# Side-chain changes in a minibinder against an HTH DtxR-type domain-containing protein

Target sequence: MTETVASLSENVQMYLVAIARSREGNQPVPLSQLAEEFSISSSAVNEMCRKLEKEGYLTYQPYKGVLLTPRGEEKAYYILRRHRLWEVFLVEKLNYNYEDAHGTACQLEHSTSRALADHLAIFLGHPKVNPQGAPIPSGKQRRPF

Starting minibinder, 63 residues: MSNSRLVEAIAAFFRILAEDPDADDDSLLRRAERLAKGMSSEQREKFFRQVEDILADRRRRRQ

Co-folded model of the target and the binder:
Amino acid sequence: MTETVASLSENVQMYLVAIARSREGNQPVPLSQLAEEFSISSSAVNEMCRKLEKEGYLTYQPYKGVLLTPRGEEKAYYILRRHRLWEVFLVEKLNYNYEDAHGTACQLEHSTSRALADHLAIFLGHPKVNPQGAPIPSGKQRRPF
Amino acid sequence: MSNSRLVEAIAAFFRILAEDPDADDDSLLRRAERLAKGMSSEQREKFFRQVEDILADRRRRRQ
Repeated sequence: MTETVASLSENVQMYLVAIARSREGNQPVPLSQLAEEFSISSSAVNEMCRKLEKEGYLTYQPYKGVLLTPRGEEKAYYILRRHRLWEVFLVEKLNYNYEDAHGTACQLEHSTSRALADHLAIFLGHPKVNPQGAPIPSGKQRRPF
Repeated sequence: MSNSRLVEAIAAFFRILAEDPDADDDSLLRRAERLAKGMSSEQREKFFRQVEDILADRRRRRQ
């Protein structure tokens, strides 16, 4: 079966997005940061990250946290692209504040196909960043290096 | 928030554009009217403002 974003559980998608969003310059994301963000125990985060590692989406860096694999990055960038495109639309066209835009984008992302996201990007003029300055992945690009 | 109806209608409109890329403006506006069914006057104004902007941008790109 082809693995699409629609075939992943929302919980898995939340982790991939959180790791990609929190990552800076290929630095590992600490599990404590994920636990704080999701308001759950570190052991619960570790359990999910072990599952994601087994499925090939991330790797552990000893004493530092997790990094996405190329497969994990591809999935996370697609999820981030549709999420961040919605944030731009909601803030710029509908005058949402960022917190409301972020929450609404989370609600819309599971029903946003690649084709829909591409049309949204075209309408918005292919924005490079979301309202917070975070990069919006291209629909055809993988990692920039 | 109570804005979910508006945003879902806009998302549906983009889906229509993706699925029927050669549809003319009159056809798209009729579909937009169906999506707006049941909206308040305020929601309708916001929705159609976006639909018209989307269609205007689409016309520019098709020149």

The site on the target, an HTH DtxR-type domain-containing protein, is largely helical and hydrophobic. Binder helix 1 lies across target Trp86, Phe89, Leu94, Leu108, Leu116, His119 and Leu120, while binder helix 3 runs from target Lys93 to Ile122. Both helices touch target Phe123. All structures and binding effects described here are computed predictions, not measurements.

## 1. Variant F14W

F14W enlarges binder Phe14, which sits in helix 1 against target Phe89, Leu116, His119, Leu120 and Phe123. With the starting design as the baseline, the change sharply lowers predicted affinity. Tryptophan keeps all these partners except Phe89, and binder Arg15 loses target Leu116. The larger ring probably fits this hydrophobic patch poorly.

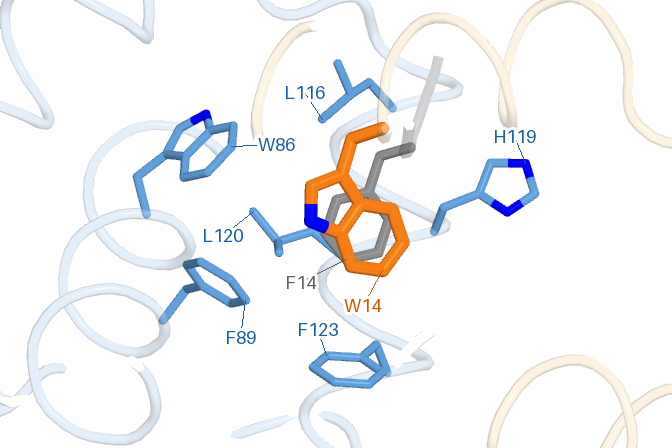
F14W near target Phe89, Leu116, His119 and Phe123, with the old side chain gray, the new one orange and target residues blue. Each close-up shows one of several predicted models, with close polar atoms joined by dashes; the description keeps to bonds found in a majority of the models.

## 2. Variant I54M

I54M replaces binder Ile54, which rests on target Phe123 from helix 3. Versus the starting design, the variant is predicted to bind worse. Methionine touches the same ring, so the contacts alone do not explain the loss; its greater flexibility may contribute.

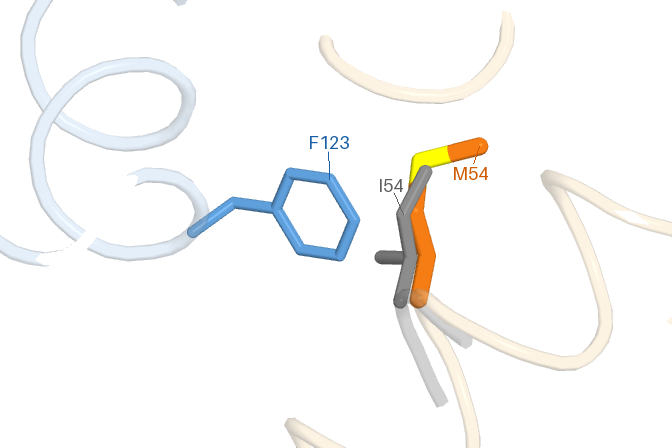
I54M beside target Phe123.

## 3. Variant I10E

I10E puts an acid in place of binder Ile10, a helix 1 residue touching target Phe89 and Leu94. Predicted affinity falls steeply. The variant cannot be placed reliably on the target, plausibly because burying a charge against two nonpolar side chains is costly.

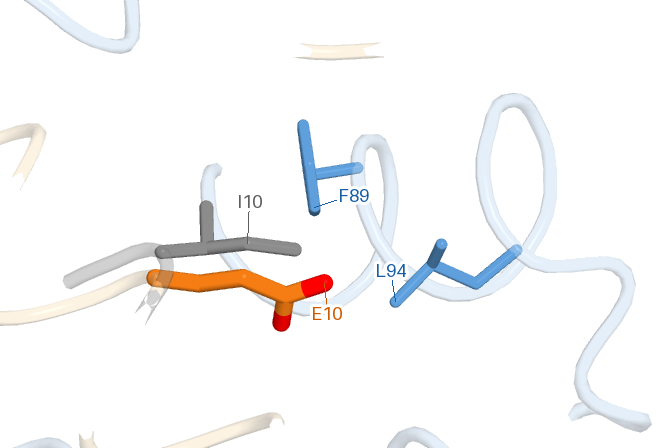
I10E, laid onto the earlier design's pose, beside target Phe89 and Leu94.

## 4. Variant A11E, F14T, L17E, I54L

A11E, F14T, L17E and I54L alter both contacting helices. Beforehand, binder Ala11 touches target Trp86, binder Phe14 occupies its hydrophobic patch, binder Leu17 grazes target His119, and binder Ile54 meets target Phe123. Evaluated together, the changes badly hurt modelled binding. No dependable complex emerges. Losing the ring and adding two acids may both matter, but their effects cannot be separated.

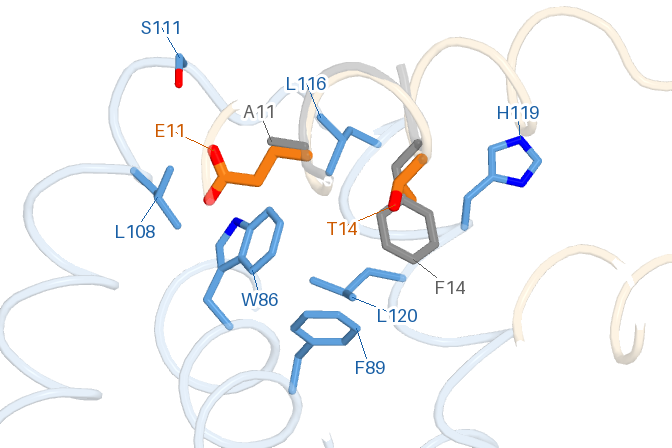
F14T and A11E, laid onto the earlier design's pose, near target Trp86, Phe89, Leu108 and Leu116.

## 5. Variant I54Y

I54Y introduces an aromatic ring where binder Ile54 meets target Phe123. Relative to the starting design, it greatly lowers computed affinity. Tyrosine keeps that contact and binder Leu17 settles against target His119, but binder Gln50 loses target Leu94 and binder Asp57 loses target Phe123. The ring may displace helix 3.

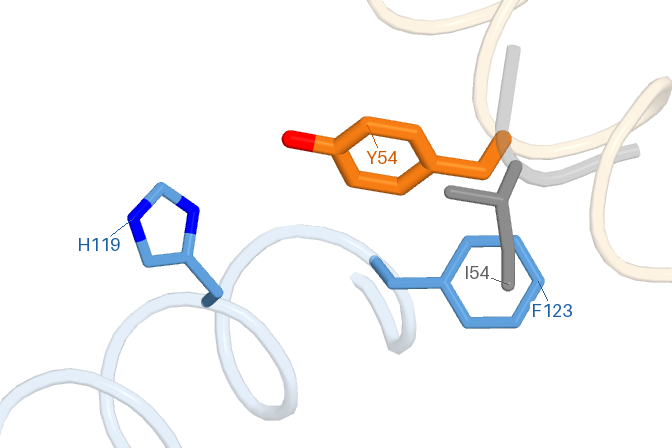
I54Y with target His119 and Phe123.

## 6. Variant L6A, I10F, Q50G, D53N

This variant combines L6A, I10F, Q50G and D53N. Binder Leu6 brushes target Leu94, binder Ile10 and Gln50 both touch target Phe89 and Leu94, and binder Asp53 touches target Phe123. The glutamine also hydrogen-bonds to the backbone of target Lys93. Versus the starting design, the variant is expected to bind far worse. Its placement is uncertain. Glycine removes a contacting side chain and may loosen helix 3, though no single change can be blamed.

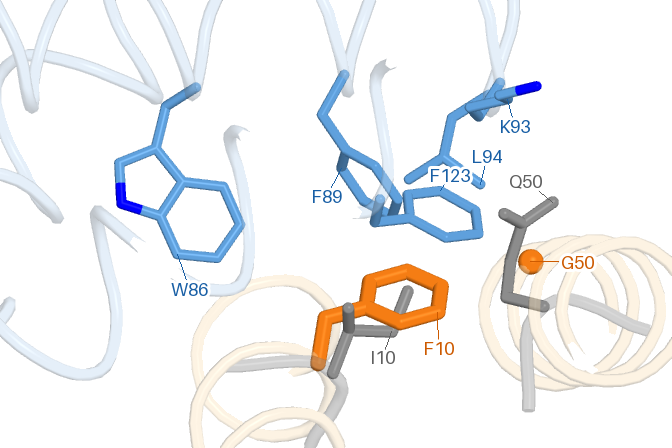
I10F and Q50G near target Phe89, Lys93 and Leu94.

## 7. Variant D57T

D57T removes the charge of binder Asp57, which lies in helix 3 against target Phe123. Predicted affinity rises, making this the best design so far. Threonine retains the contact, while binder Val7 gains target Tyr96 and binder Leu17 gains target His119. A neutral side chain with a methyl group probably suits the aromatic neighbor better than a carboxylate does.

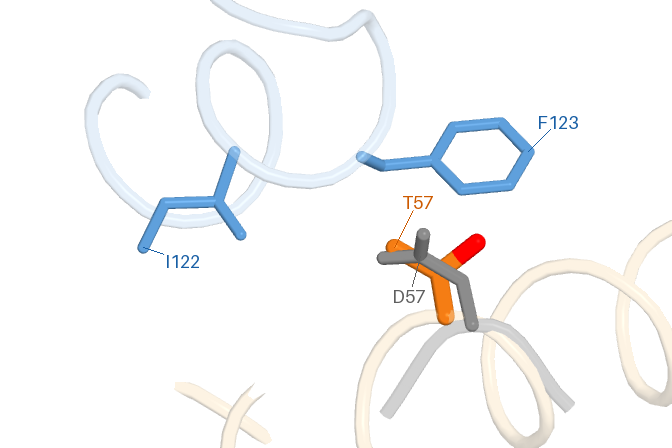
D57T beside target Ile122 and Phe123.

## 8. Variant A11K

With D57T carried forward, A11K lengthens binder Ala11, which touches target Trp86. The change helps modelled binding and is also kept. Lysine lies against target Trp86 and Leu108 and hydrogen-bonds to the latter's backbone, although binder Val7 loses target Tyr96. The likely benefit is a hydrocarbon stem that covers nonpolar surface while the amine reaches a backbone carbonyl.

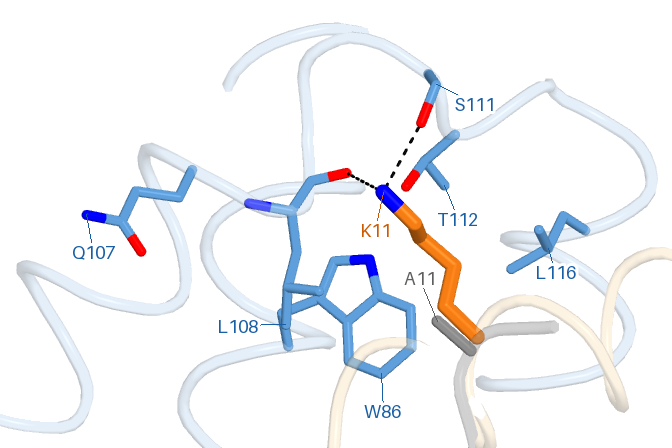
A11K near target Trp86, Gln107, Leu108 and Ser111.

## 9. Variant D53I

D53I places a hydrophobic side chain at binder Asp53, a helix 3 neighbor of target Phe123. With the best design so far as the baseline, it strongly lowers predicted affinity. No reliable bound arrangement is available to explain why. The position may need a polar residue, or may not accommodate branching near the backbone.

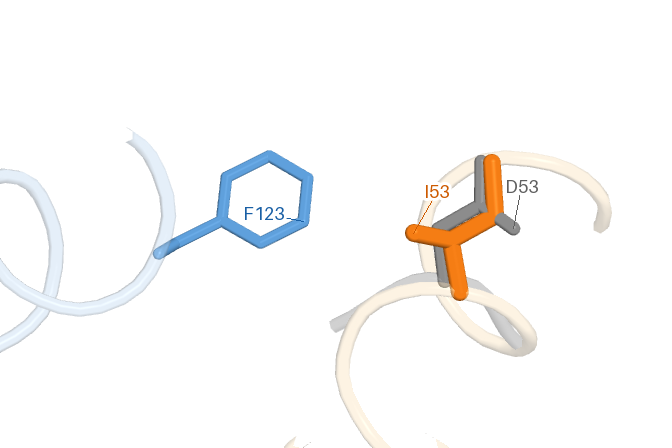
D53I, laid onto the earlier design's pose, beside target Phe123.

## 10. Variant N3I, K11W, F14Y, R15S

N3I, K11W, F14Y and R15S all fall in helix 1. Binder Asn3 touches target Tyr96, binder Lys11 engages target Trp86 and Leu108, binder Phe14 covers its patch, and binder Arg15 skims target Ser111 and Leu116. Versus the best design so far, the variant is predicted to bind far worse. Its position on the target is unresolved. Losing the lysine's hydrogen bond and crowding the patch are possible causes, neither tested alone here.

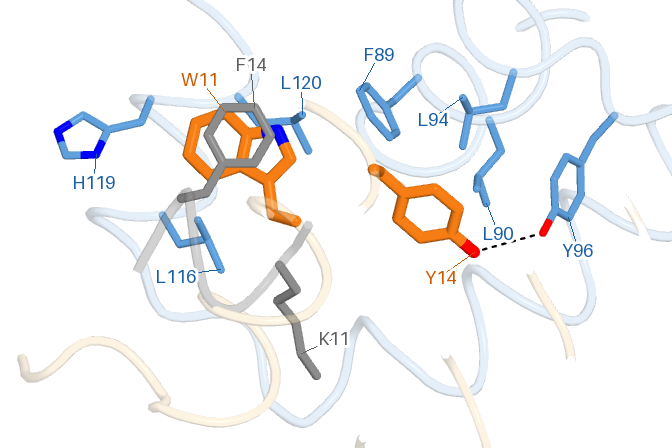
K11W and F14Y with target Phe89, Leu90, Leu116 and His119.

## 11. Variant F14L

F14L shrinks binder Phe14, now in contact with target Leu116, His119, Leu120 and Phe123. Computed affinity drops sharply, and the model yields no trustworthy complex. Taken with F14W, this suggests that hydrophobicity is insufficient and that the phenyl ring's size and shape matter.

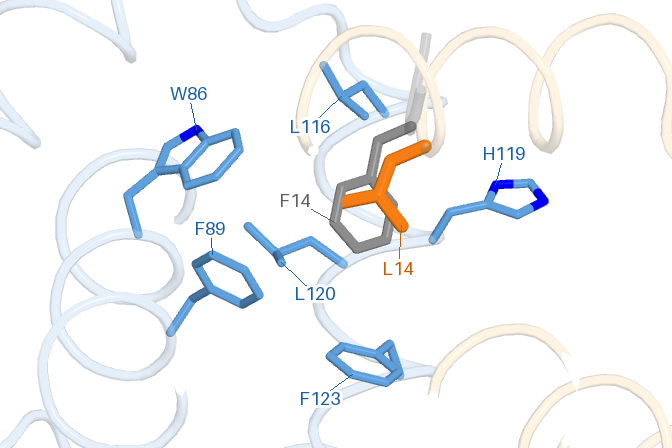
F14L among target Leu116, His119, Leu120 and Phe123.

## 12. Variant K46R

K46R exchanges binder Lys46, a helix 3 residue without a persistent target contact, for another cation. On evaluation, it neither clearly helps nor hurts predicted binding, and it is not kept. Arginine hydrogen-bonds to the backbone of target Leu94, but a peripheral bond may gain little over one to water.

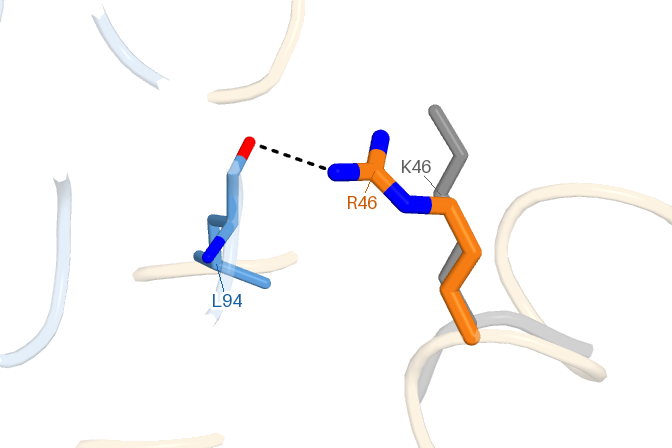
K46R beside target Leu94.

## 13. Variant I54V

I54V trims one carbon from binder Ile54, next to target Phe123. Relative to the best design so far, it greatly lowers modelled affinity. Valine still reaches the ring, but binder Gln50 loses target Leu94. Since methionine and tyrosine also fare worse, isoleucine's particular shape may help seat helix 3.

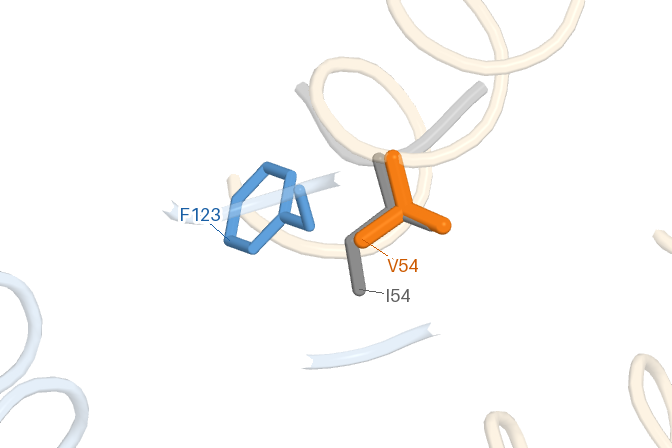
I54V beside target Phe123.

## 14. Variant L17Y

L17Y enlarges binder Leu17, which leans on target His119 from helix 1. Versus the best design so far, the variant is expected to bind much worse. Tyrosine keeps this contact and binder Ala18 joins it, but binder Lys11 loses its hydrogen bond to target Leu108. The extra bulk may shift helix 1.

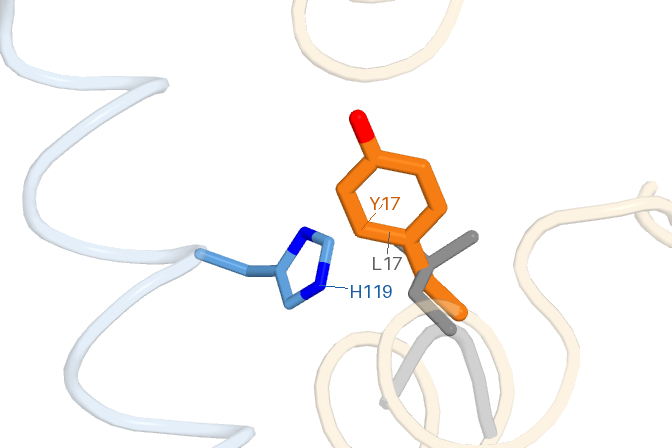
L17Y beside target His119.

## 15. Variant M1Q, V7T, D53E, R61E

M1Q, V7T, D53E and R61E span the binder. Its Met1, in a loop, has no lasting target contact, while its Val7, Asp53 and Arg61 touch target Leu108, Phe123 and Ile122, respectively. Predicted affinity goes up, and all four changes are carried forward. Those contacts persist, binder Glu53 forms a salt bridge with target Lys93, and binder Thr57 gains target Ile122. Glutamate's longer reach is a plausible explanation, but no variant isolates it.

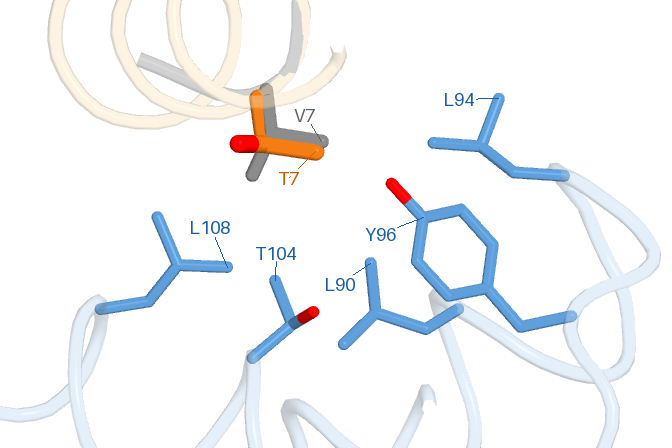
V7T near target Leu90, Tyr96, Thr104 and Leu108.

## 16. Variant I10L, R15E, L17Q, E61F

This variant combines I10L, R15E, L17Q and E61F. Binder Ile10, Leu17 and Glu61 touch target Phe89, His119 and Ile122, respectively, and binder Arg15 lightly contacts target Ser111 and Leu116. Assessed together, the changes hurt predicted binding.

Binder Leu10 adds target Leu94, binder Glu15 rests on target Leu116, and binder Phe61 keeps target Ile122. Binder Thr7 and Phe14 gain target Tyr96 and Phe89, respectively. However, target His119 loses binder Phe14 and is only grazed by binder Gln17, while binder Lys11 trades hydrogen bonds to the backbone of target Leu108 and His110 for one to target Ser111. These losses may outweigh the gains, although the responsible change is unknown.

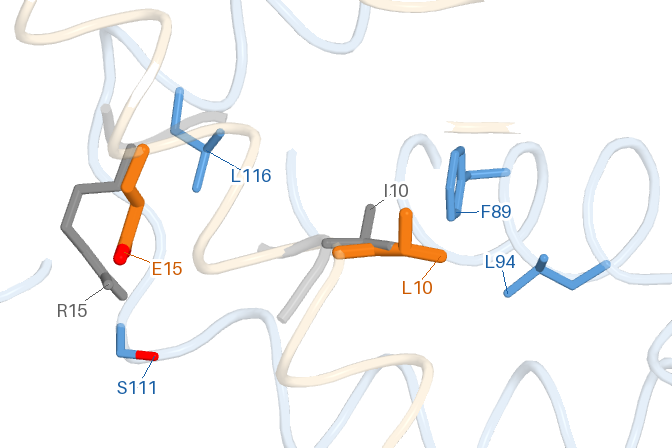
I10L and R15E with target Phe89, Leu94, Ser111 and Leu116.

## The final design and what the target favors

The best design overall is variant 15, which carries M1Q, V7T, A11K, D53E, D57T and R61E. It is predicted to bind far better than the starting design, with a confidently modelled interface.

Final sequence: QSNSRLTEAIKAFFRILAEDPDADDDSLLRRAERLAKGMSSEQREKFFRQVEEILATRRRERQ

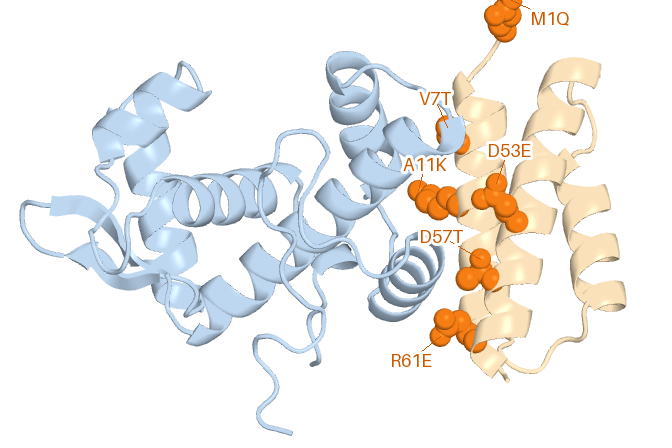
The final complex, with the target pale blue, the binder pale orange and side chains that differ from the start as orange spheres.

The predictions favor a closely fitted hydrophobic center: binder Ile10 on target Phe89, binder Phe14 among target Leu116, His119, Leu120 and Phe123, binder Leu17 on target His119, and binder Ile54 on target Phe123. Binder Gln50 extends this surface over target Phe89 and Leu94.

Around that center, they favor lysine at binder position 11, spanning target Trp86 and Leu108 and bonding to the backbone of target Leu108 and His110, and a small neutral threonine at binder position 57, beside target Ile122 and Phe123. Each is supported by a single change. Binder Glu53, paired with target Lys93, is supported only as part of a set with binder Gln1, Thr7 and Glu61.

On the binder, the predictions disfavor an acid at position 10, tryptophan or leucine at 14, tyrosine at 17, isoleucine at 53, and methionine, tyrosine or valine at 54. Overall, they favor preserving the shapes of the central side chains and surrounding them with residues that combine nonpolar contact with a polar group.